The target is a putative MarR family transcriptional regulator from Mycobacteriales.

Target sequence: MPEPEAAHEHGTMSHDEPASRDEPGGHETGRHDELVAQVWRELTSFVTDSRDAWRRTVVAETGLPFSRIRVLKLLRNGPLTITEIAHAATIDAPAASVAVSDLESAGYVVRQPSSSDRRRKEVHLTDSGREVLQTVWDVDDPAPNVLTTASTAELELLHQMFTRSSEREA

Starting binder sequence: MSREAEARFHRILLQLVLDYDNVSTDRVHRLLREFARENFGDADELQREFDENFASRFDEDIRNYFRGIVKLIAEEEQ

Folding the sequences together gives this model.
């Protein structure tokens, strides 16, 4: 899917250069590029703001920092060592060890020797840890307010634009 | 940074948030490494650009995640 250009709001950049009126295509092209960049920045901001709100709701409903939720998510598909957790979560080993200790104290994970190598300590989800992940899955994740407050006409226009884009790429 | 590079950075920052939330590995790290190489002299310049022009739009979790990735990129440059 093609990405619109976003080139606004750096505080040191100006996007208000006057376009020549003698060249119809030049004035319209400059304004169009500026709008594409502005709209792209706004769209990405609405999405990222929605993710921030969702993370806060998850924290409120689980009582866990989101950093701990991330560790539980990694364990969904099977046990991992502390080193594997640190790598996958992009944190250092001491931070991963603290996160695992916190989750173990809460009863959400356990450390067990691997069946294939007893020196390899694996972190496993408990049933209670799986229940936390179910809570995370069930948290409401509504559309951004820009969409829920838009008029039907505005939503129809956006829908038409997205449908047009998909047809071009097909 | 050019208008085109800035648009690409917004896309990468959207990916940053999605990778953080979904605990996806390697995608945003690769994108940021490539972006830093193409647009900045070193990882510290990438960090400063984020801090000055983008960081206020993100929560502390995302800011810390970005910083962690930039540290990994800086270690690779040595």
């Amino acid at each position: 899917m093609p990405e619109p250009e976003a080139a606004h709001e750096h505080g040191t950049m100006s996007h208000d250069e006057p376009a020549s009126r003698d060249e119809p295509g030049g004035h319209e092209t400059g304004r169009h590029d500026e709008l594409v960049a502005q709209v792209w920045r706004e769209l990405t901001s609405f999405v990222t703001d929605s993710r921030d709100a969702w993370r806060r709701t998850v924290v409120a409903e689980t009582g866990l920092p989101f950093s701990r939720i991330r560790v539980l998510k990694l364990l969904r598909n099977g046990p991992l060592t502390i080193t594997e957790i640190a790598h996958a979560a992009t944190i250092d080993a001491p931070a991963a060890s603290v996160a695992v200790s916190d989750l173990e104290s809460a009863g959400y994970v356990v450390r067990q020797p691997s069946s294939s190598d007893r020196r390899r300590k694996e972190v496993h989800l408990t049933d209670s840890g799986r229940e936390v992940l179910q809570t995370v899955w069930d948290v409401d994740d509504p559309a951004p307010n820009v969409l829920t407050t838009a008029s039907t006409a505005e939503l129809e226009l956006l829908h038409q634009m997205f449908t047009r884009s998909s047809e071009r790429e097909a | 940074m050019s208008r085109e590079a800035e648009a690409r950075f917004h896309r990468i920052l959207l990916q940053l948030v999605l990778d953080y939330d979904n605990v996806s590995t390697d995608r945003v790290h690769r994108l940021l490494r490539e972006f830093a190489r193409e647009n900045f002299g070193d990882a510290d310049e990438l960090q400063r650009e984020f801090d000055e022009n983008f960081a206020s739009r993100f929560d502390e979790d995302i800011r810390n995640y970005f910083r962690g990735i930039v540290k990994l990129i800086a270690e690779e440059e040595q």

All structures and binding effects described here were predicted by computation, and none were measured.

The first variant put asparagine in place of the binder's Leu14, which packed on the target's Thr44 and Val47, and arginine in place of Tyr20, which lay against the target's Arg55, Phe66 and Arg70. Predicted binding dropped sharply, and no reliable pose emerged. Asparagine offers less nonpolar surface than leucine, and the new arginine may have been repelled by the target's own.

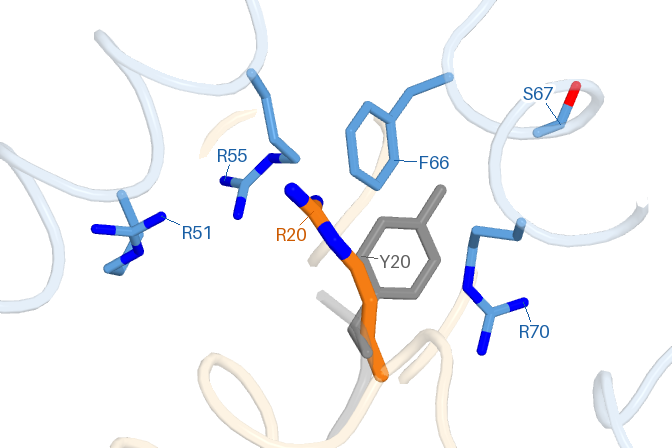
Arginine in place of Tyr20, overlaid on the parent's pose near the target's Arg55, Phe66 and Arg70, with the old side chain gray, the new one orange and target residues blue. Dashes in these pictures mark polar contacts in a single prediction; only those that persist from model to model count as bonds in the text.

Next came glutamine in place of both Glu6 and Asn53, neither in steady contact, and asparagine in place of Phe58, which rested on the target's Thr48. For predicted binding, the combination was very harmful. The binder could not be placed with confidence. Losing the phenyl ring was the likeliest cause, since only that mutation removed a contact.

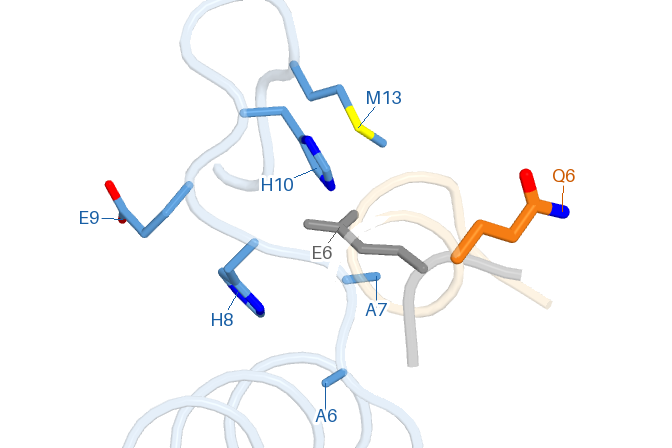
Glutamine in place of Glu6, overlaid on the parent's pose near the target's His8, Glu9 and His10.

Aspartate in place of the noncontacting Glu6 was paired with glutamine in place of Arg57, which hydrogen-bonded to the target's Ser45. The pair disfavored binding in the model. Gln57 only grazed the target's Ser45 and Asp49, and the binder's Asp21 lost its salt bridge to the target's Arg51. That indirect loss may have mattered, though neither mutation could be singled out.

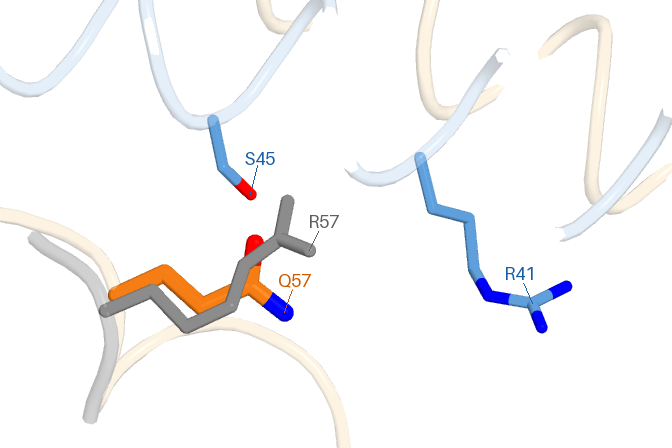
Glutamine in place of Arg57, with the target's Arg41 and Ser45.

Another variant had histidine in place of Glu4, which made no steady contact, aspartate in place of Val23, which packed on the target's Arg70, Lys73 and Leu74, and glutamate in place of Arg57, the partner of the target's Ser45. Modelled binding fell steeply, leaving the pose uncertain. Despite the positive charges nearby, position 23 may need a nonpolar group against the leucine and the hydrocarbon stems of arginine and lysine.

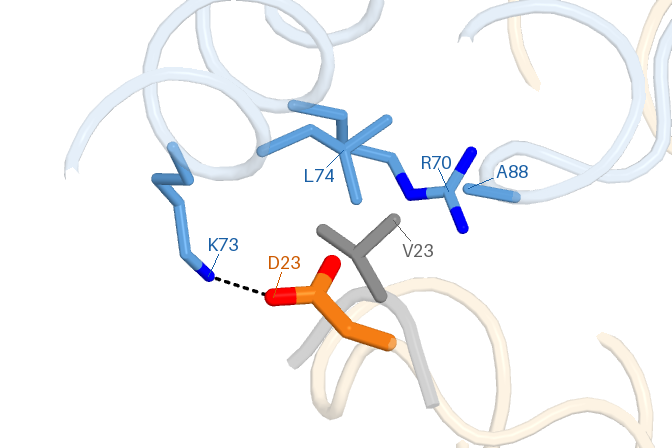
Aspartate in place of Val23, with the target's Arg70, Lys73 and Leu74.

Phenylalanine in place of Leu14, tryptophan in place of Tyr20 and proline in place of Tyr65 altered residues that touched the target around Val47, Phe66 and Thr90, respectively. The set was highly detrimental to predicted binding, and no dependable complex formed. The larger rings may have crowded the interface, while proline, lacking a backbone NH, could have disrupted the binder's fourth helix.

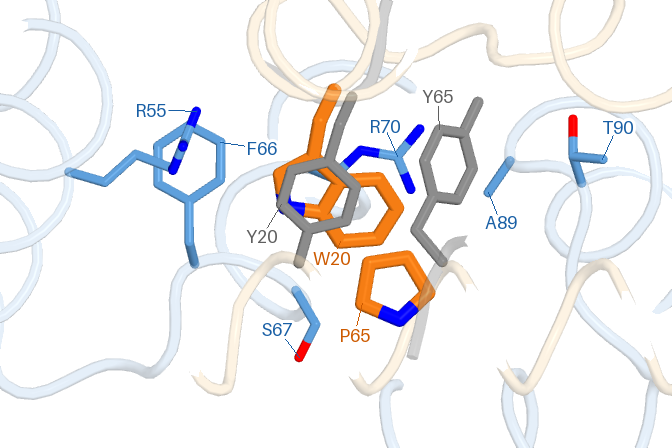
Tryptophan in place of Tyr20 and proline in place of Tyr65, with the target's Arg55, Phe66, Arg70 and Thr90.

Glutamine in place of the noncontacting Glu6 returned, with leucine in place of Asp21. That aspartate formed salt bridges with the target's Arg51 and Arg55, packed on its Trp54 and made a backbone hydrogen bond with its Lys73. These mutations strongly disfavored predicted binding, and the pose became unreliable. Leucine probably left the target's arginines without a countercharge.

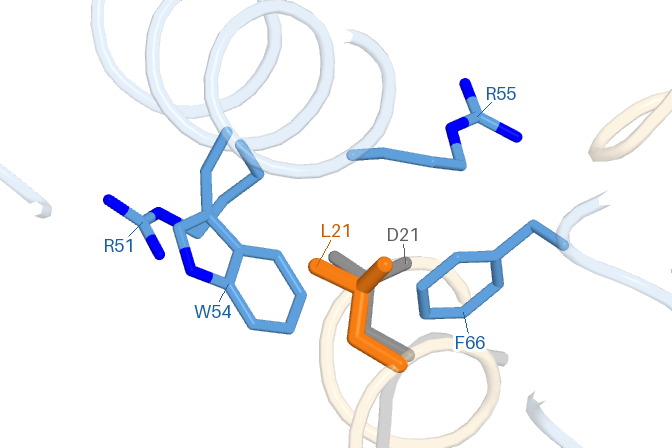
Leucine in place of Asp21, with the target's Arg51, Trp54 and Arg55.

The following variant carried lysine in place of Glu4 and arginine in place of Glu75, neither in steady contact, plus phenylalanine in place of Tyr65, which packed on the target's Thr90. Binding rose, according to the model, and this became the parent sequence. Phe65 kept the packing, and the binder's Thr25 gained a hydrogen bond to the same threonine. Removing the hydroxyl may have let this region settle, although the charge reversals could also have contributed.

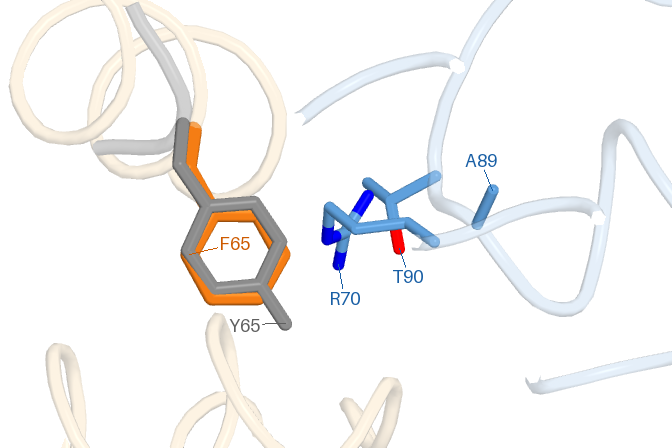
Phenylalanine in place of Tyr65, with the target's Arg70, Ala89 and Thr90.

Leucine in place of Ala7, which made a backbone hydrogen bond with the target's Trp40, came with arginine in place of His10, which packed on the target's Arg41. For predicted binding, the pair was beneficial, and both entered the parent sequence. Leu7 kept the hydrogen bond and added packing on the target's Ala37 and Trp40. Arg10 lay against the target's Arg41 despite their like charges, while the binder's Glu6 gained a salt bridge to Arg41. The added packing and ion pair plausibly outweighed the repulsion.

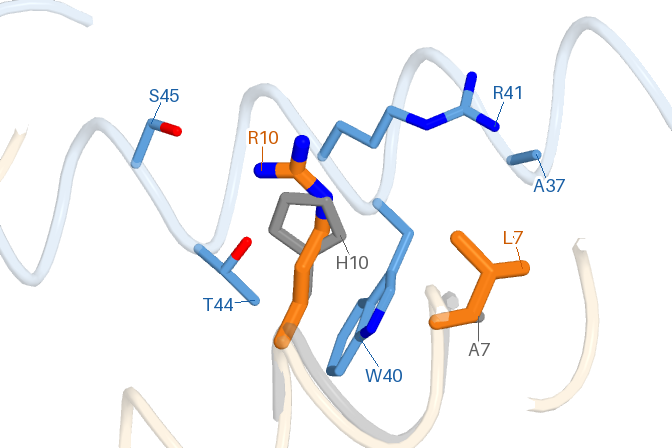
Arginine in place of His10 and leucine in place of Ala7, with the target's Ala37, Trp40 and Arg41.

Serine in place of Thr25, which packed on and hydrogen-bonded to the target's Thr90, accompanied aspartate in place of the binder's noncontacting Glu34. Their influence on predicted binding was roughly neutral, and the parent sequence stayed. Ser25 kept the hydrogen bond without the packing, suggesting that the methyl group added little. The binder's Arg3 also lost a salt bridge to the target's Glu34.

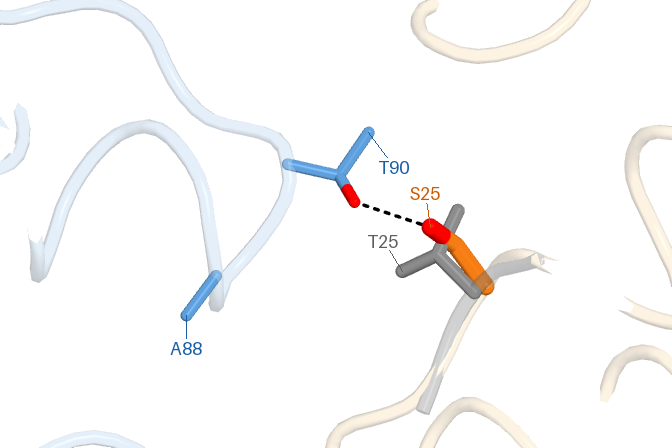
Serine in place of Thr25, with the target's Ala88 and Thr90.

Serine in place of Thr25, the partner of the target's Thr90, was then combined with tyrosine in place of His29, which had no steady contact. Modelled binding held about level, and neither was kept. Ser25 again preserved the hydrogen bond, and Tyr29 gained no lasting contact. The binder's Arg3 traded its salt bridge with the target's Glu34 for packing and neared the target's Arg41, apparently at little cost.

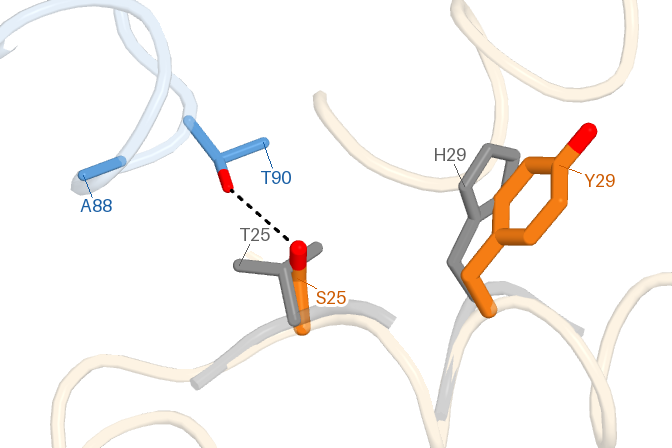
Serine in place of Thr25 and tyrosine in place of His29, with the target's Ala88 and Thr90.

Arginine in place of Tyr20, asparagine in place of Thr25 and threonine in place of Phe58 changed residues that met the target around Phe66, Thr90 and Thr48, respectively. The effect on predicted binding was severely harmful, with no trustworthy pose. Exchanging both aromatic rings for polar groups probably removed too much packing.

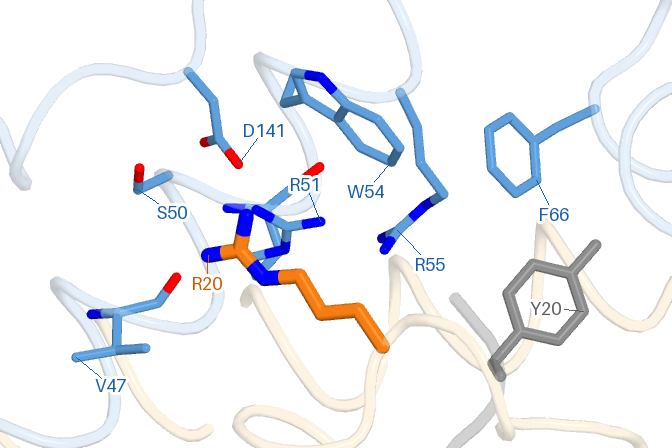
Arginine in place of Tyr20, overlaid on the parent's pose near the target's Arg51, Trp54, Arg55 and Phe66.

Serine in place of Leu7 and glutamine in place of Tyr20 altered the contacts with the target's Trp40 and Phe66, respectively. Alongside them came tryptophan in place of Asp59, which sat near the target's Asp52 and formed a salt bridge with its Arg55. The trio heavily disfavored predicted binding, and the model found no convincing placement. Any relief from repulsion between the aspartates was presumably outweighed by lost packing and charge pairing.

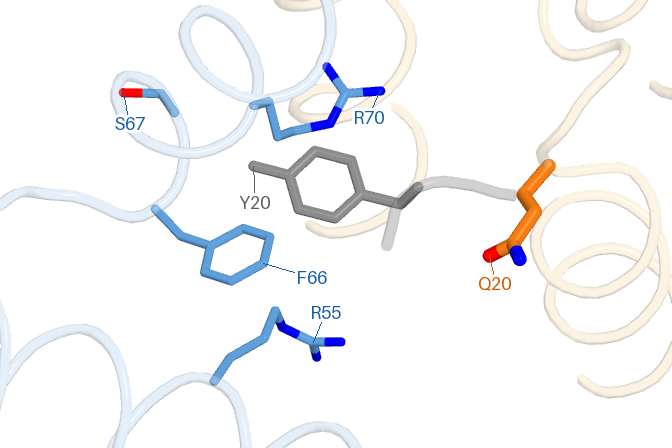
Glutamine in place of Tyr20, overlaid on the parent's pose near the target's Arg55, Phe66 and Arg70.

A further variant placed tryptophan in place of both Arg10, beside the target's Arg41, and Tyr20, against the target's Phe66, with glutamine in place of Asp21, the partner of the target's Arg51 and Arg55. Computed binding plunged, and the arrangement was unresolved. Glutamine, though polar, is uncharged like the earlier leucine, consistent with a need for an acid here. The bulky tryptophans could equally have been responsible.

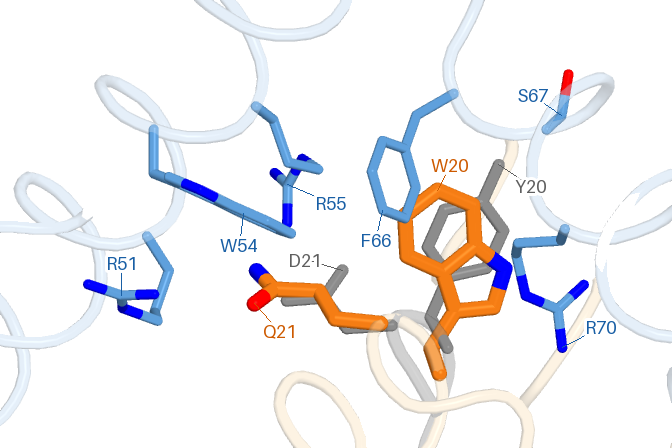
Glutamine in place of Asp21 and tryptophan in place of Tyr20, with the target's Arg51, Arg55, Phe66 and Arg70.

Aspartate in place of Glu6, now paired with the target's Arg41, joined glutamine in place of Tyr20 and asparagine in place of Phe58, whose rings met the target around Phe66 and Thr48. For predicted binding, this was very damaging, and no credible pose remained. Both rings were again gone, and the shorter acid may have struggled to reach its partner.

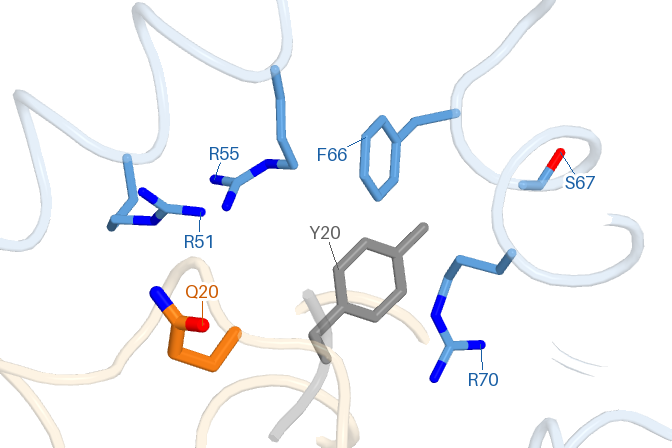
Glutamine in place of Tyr20, overlaid on the parent's pose near the target's Arg51, Arg55, Phe66 and Arg70.

Isoleucine in place of Val17, which packed on the target's Thr48 and Arg51, came with glutamine in place of Asp61, which only brushed the target's Phe66. These mutations disfavored modelled binding. Ile17 kept the valine's partners, while Gln61 made no steady contact. The binder's Leu14 gained packing on the target's Trp40 and Thr44, but its Asp21 slipped off the target's Trp54. The extra carbon may have nudged the first helix, or the lost negative charge may have mattered.

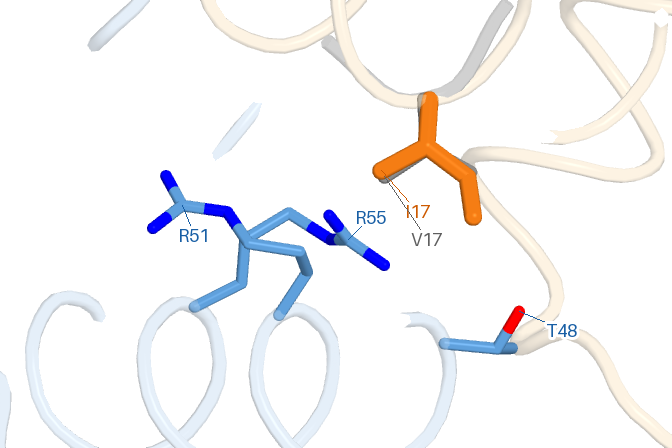
Isoleucine in place of Val17, with the target's Thr48, Arg51 and Arg55.

Glutamine in place of Arg57, the hydrogen-bond partner of the target's Ser45, was tried with arginine in place of the noncontacting Ala74. Predicted binding held roughly steady, and the parent sequence was retained. Neither new residue touched the target consistently. The bond to Ser45 thus seemed dispensable here, and its loss alone may not explain the earlier decline with Gln57.

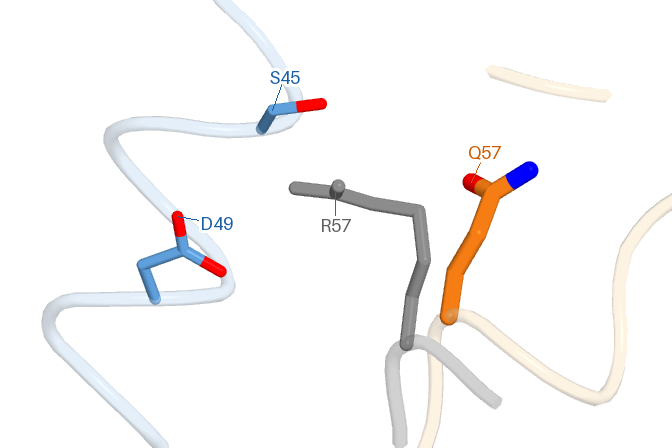
Glutamine in place of Arg57, with the target's Ser45 and Asp49.

Proline in place of Leu7, methionine in place of Phe58 and glutamate in place of Asp61 changed residues that packed on the target's Ala37 and Trp40, rested on its Thr48 and skimmed its Phe66, respectively. They were deeply harmful to predicted binding, and the binder's position became uncertain. Proline probably distorted the first helix, and flexible methionine may have been a poor substitute for a ring.

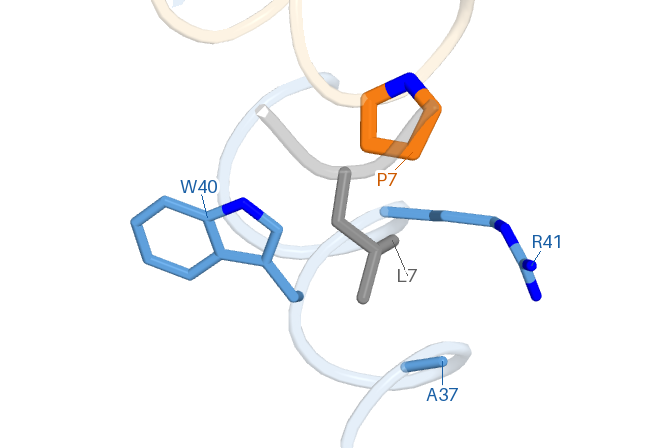
Proline in place of Leu7, overlaid on the parent's pose near the target's Ala37, Trp40 and Arg41.

Tryptophan in place of Glu6, which formed a salt bridge with the target's Arg41, was combined with leucine in place of Phe65, which packed on the target's Thr90. The pair strongly disfavored predicted binding. Trp6 made no steady contact and, although Leu65 still reached the threonine, the binder's Phe58 left the target's Thr48. The missing acid may have left Arg10's repulsion uncompensated, or the smaller leucine may have loosened the binder's packing.

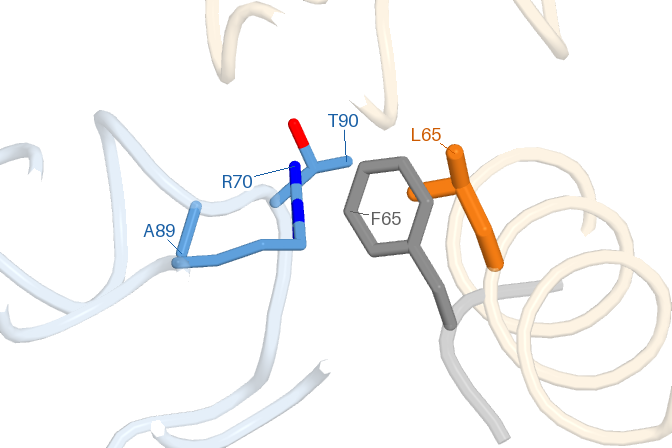
Leucine in place of Phe65, with the target's Arg70, Ala89 and Thr90.

The best design carried lysine in place of Glu4, leucine in place of Ala7, arginine in place of His10, phenylalanine in place of Tyr65 and arginine in place of Glu75. Its predicted binding was far better than the starting binder's, with a confidently modelled interface.

Final binder sequence: MSRKAELRFRRILLQLVLDYDNVSTDRVHRLLREFARENFGDADELQREFDENFASRFDEDIRNFFRGIVKLIAREEQ

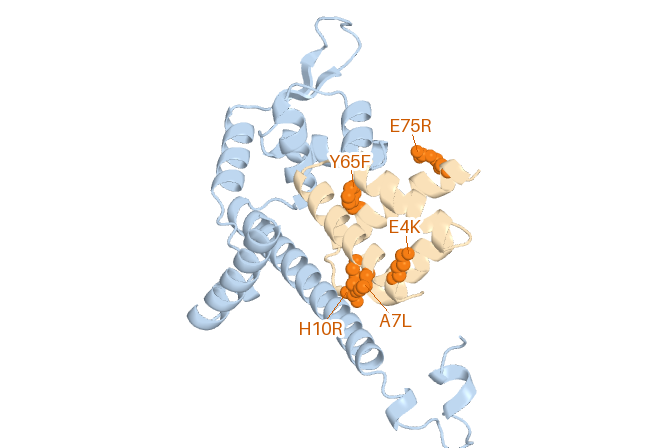
The final complex, with the target pale blue, the binder pale orange and side chains that differ from the start as orange spheres.

Because mutations always came in groups, the preferences at individual positions are inferences. The predictions favor a binder whose first helix lays nonpolar side chains along the target: Leu7 on the target's Ala37 and Trp40, Leu14 on its Val47, and a compact Val17 on its Thr48 and Arg51. They favor acids facing the target's arginines, with the binder's Asp21 between Arg51 and Arg55, Asp59 by Arg55, and Glu6 by Arg41 when the binder carries Arg10. They also favor the binder's Tyr20 against the target's Arg55, Phe66 and Arg70, Val23 by its Leu74, Phe58 on its Thr48, and Phe65 plus a small hydroxyl residue at position 25 by its Thr90. The binder's Arg57 appears more negotiable. The predictions argue against helical prolines, extra bulk at positions 14 and 20, polar replacements for the packing residues, and removing the charge at position 21.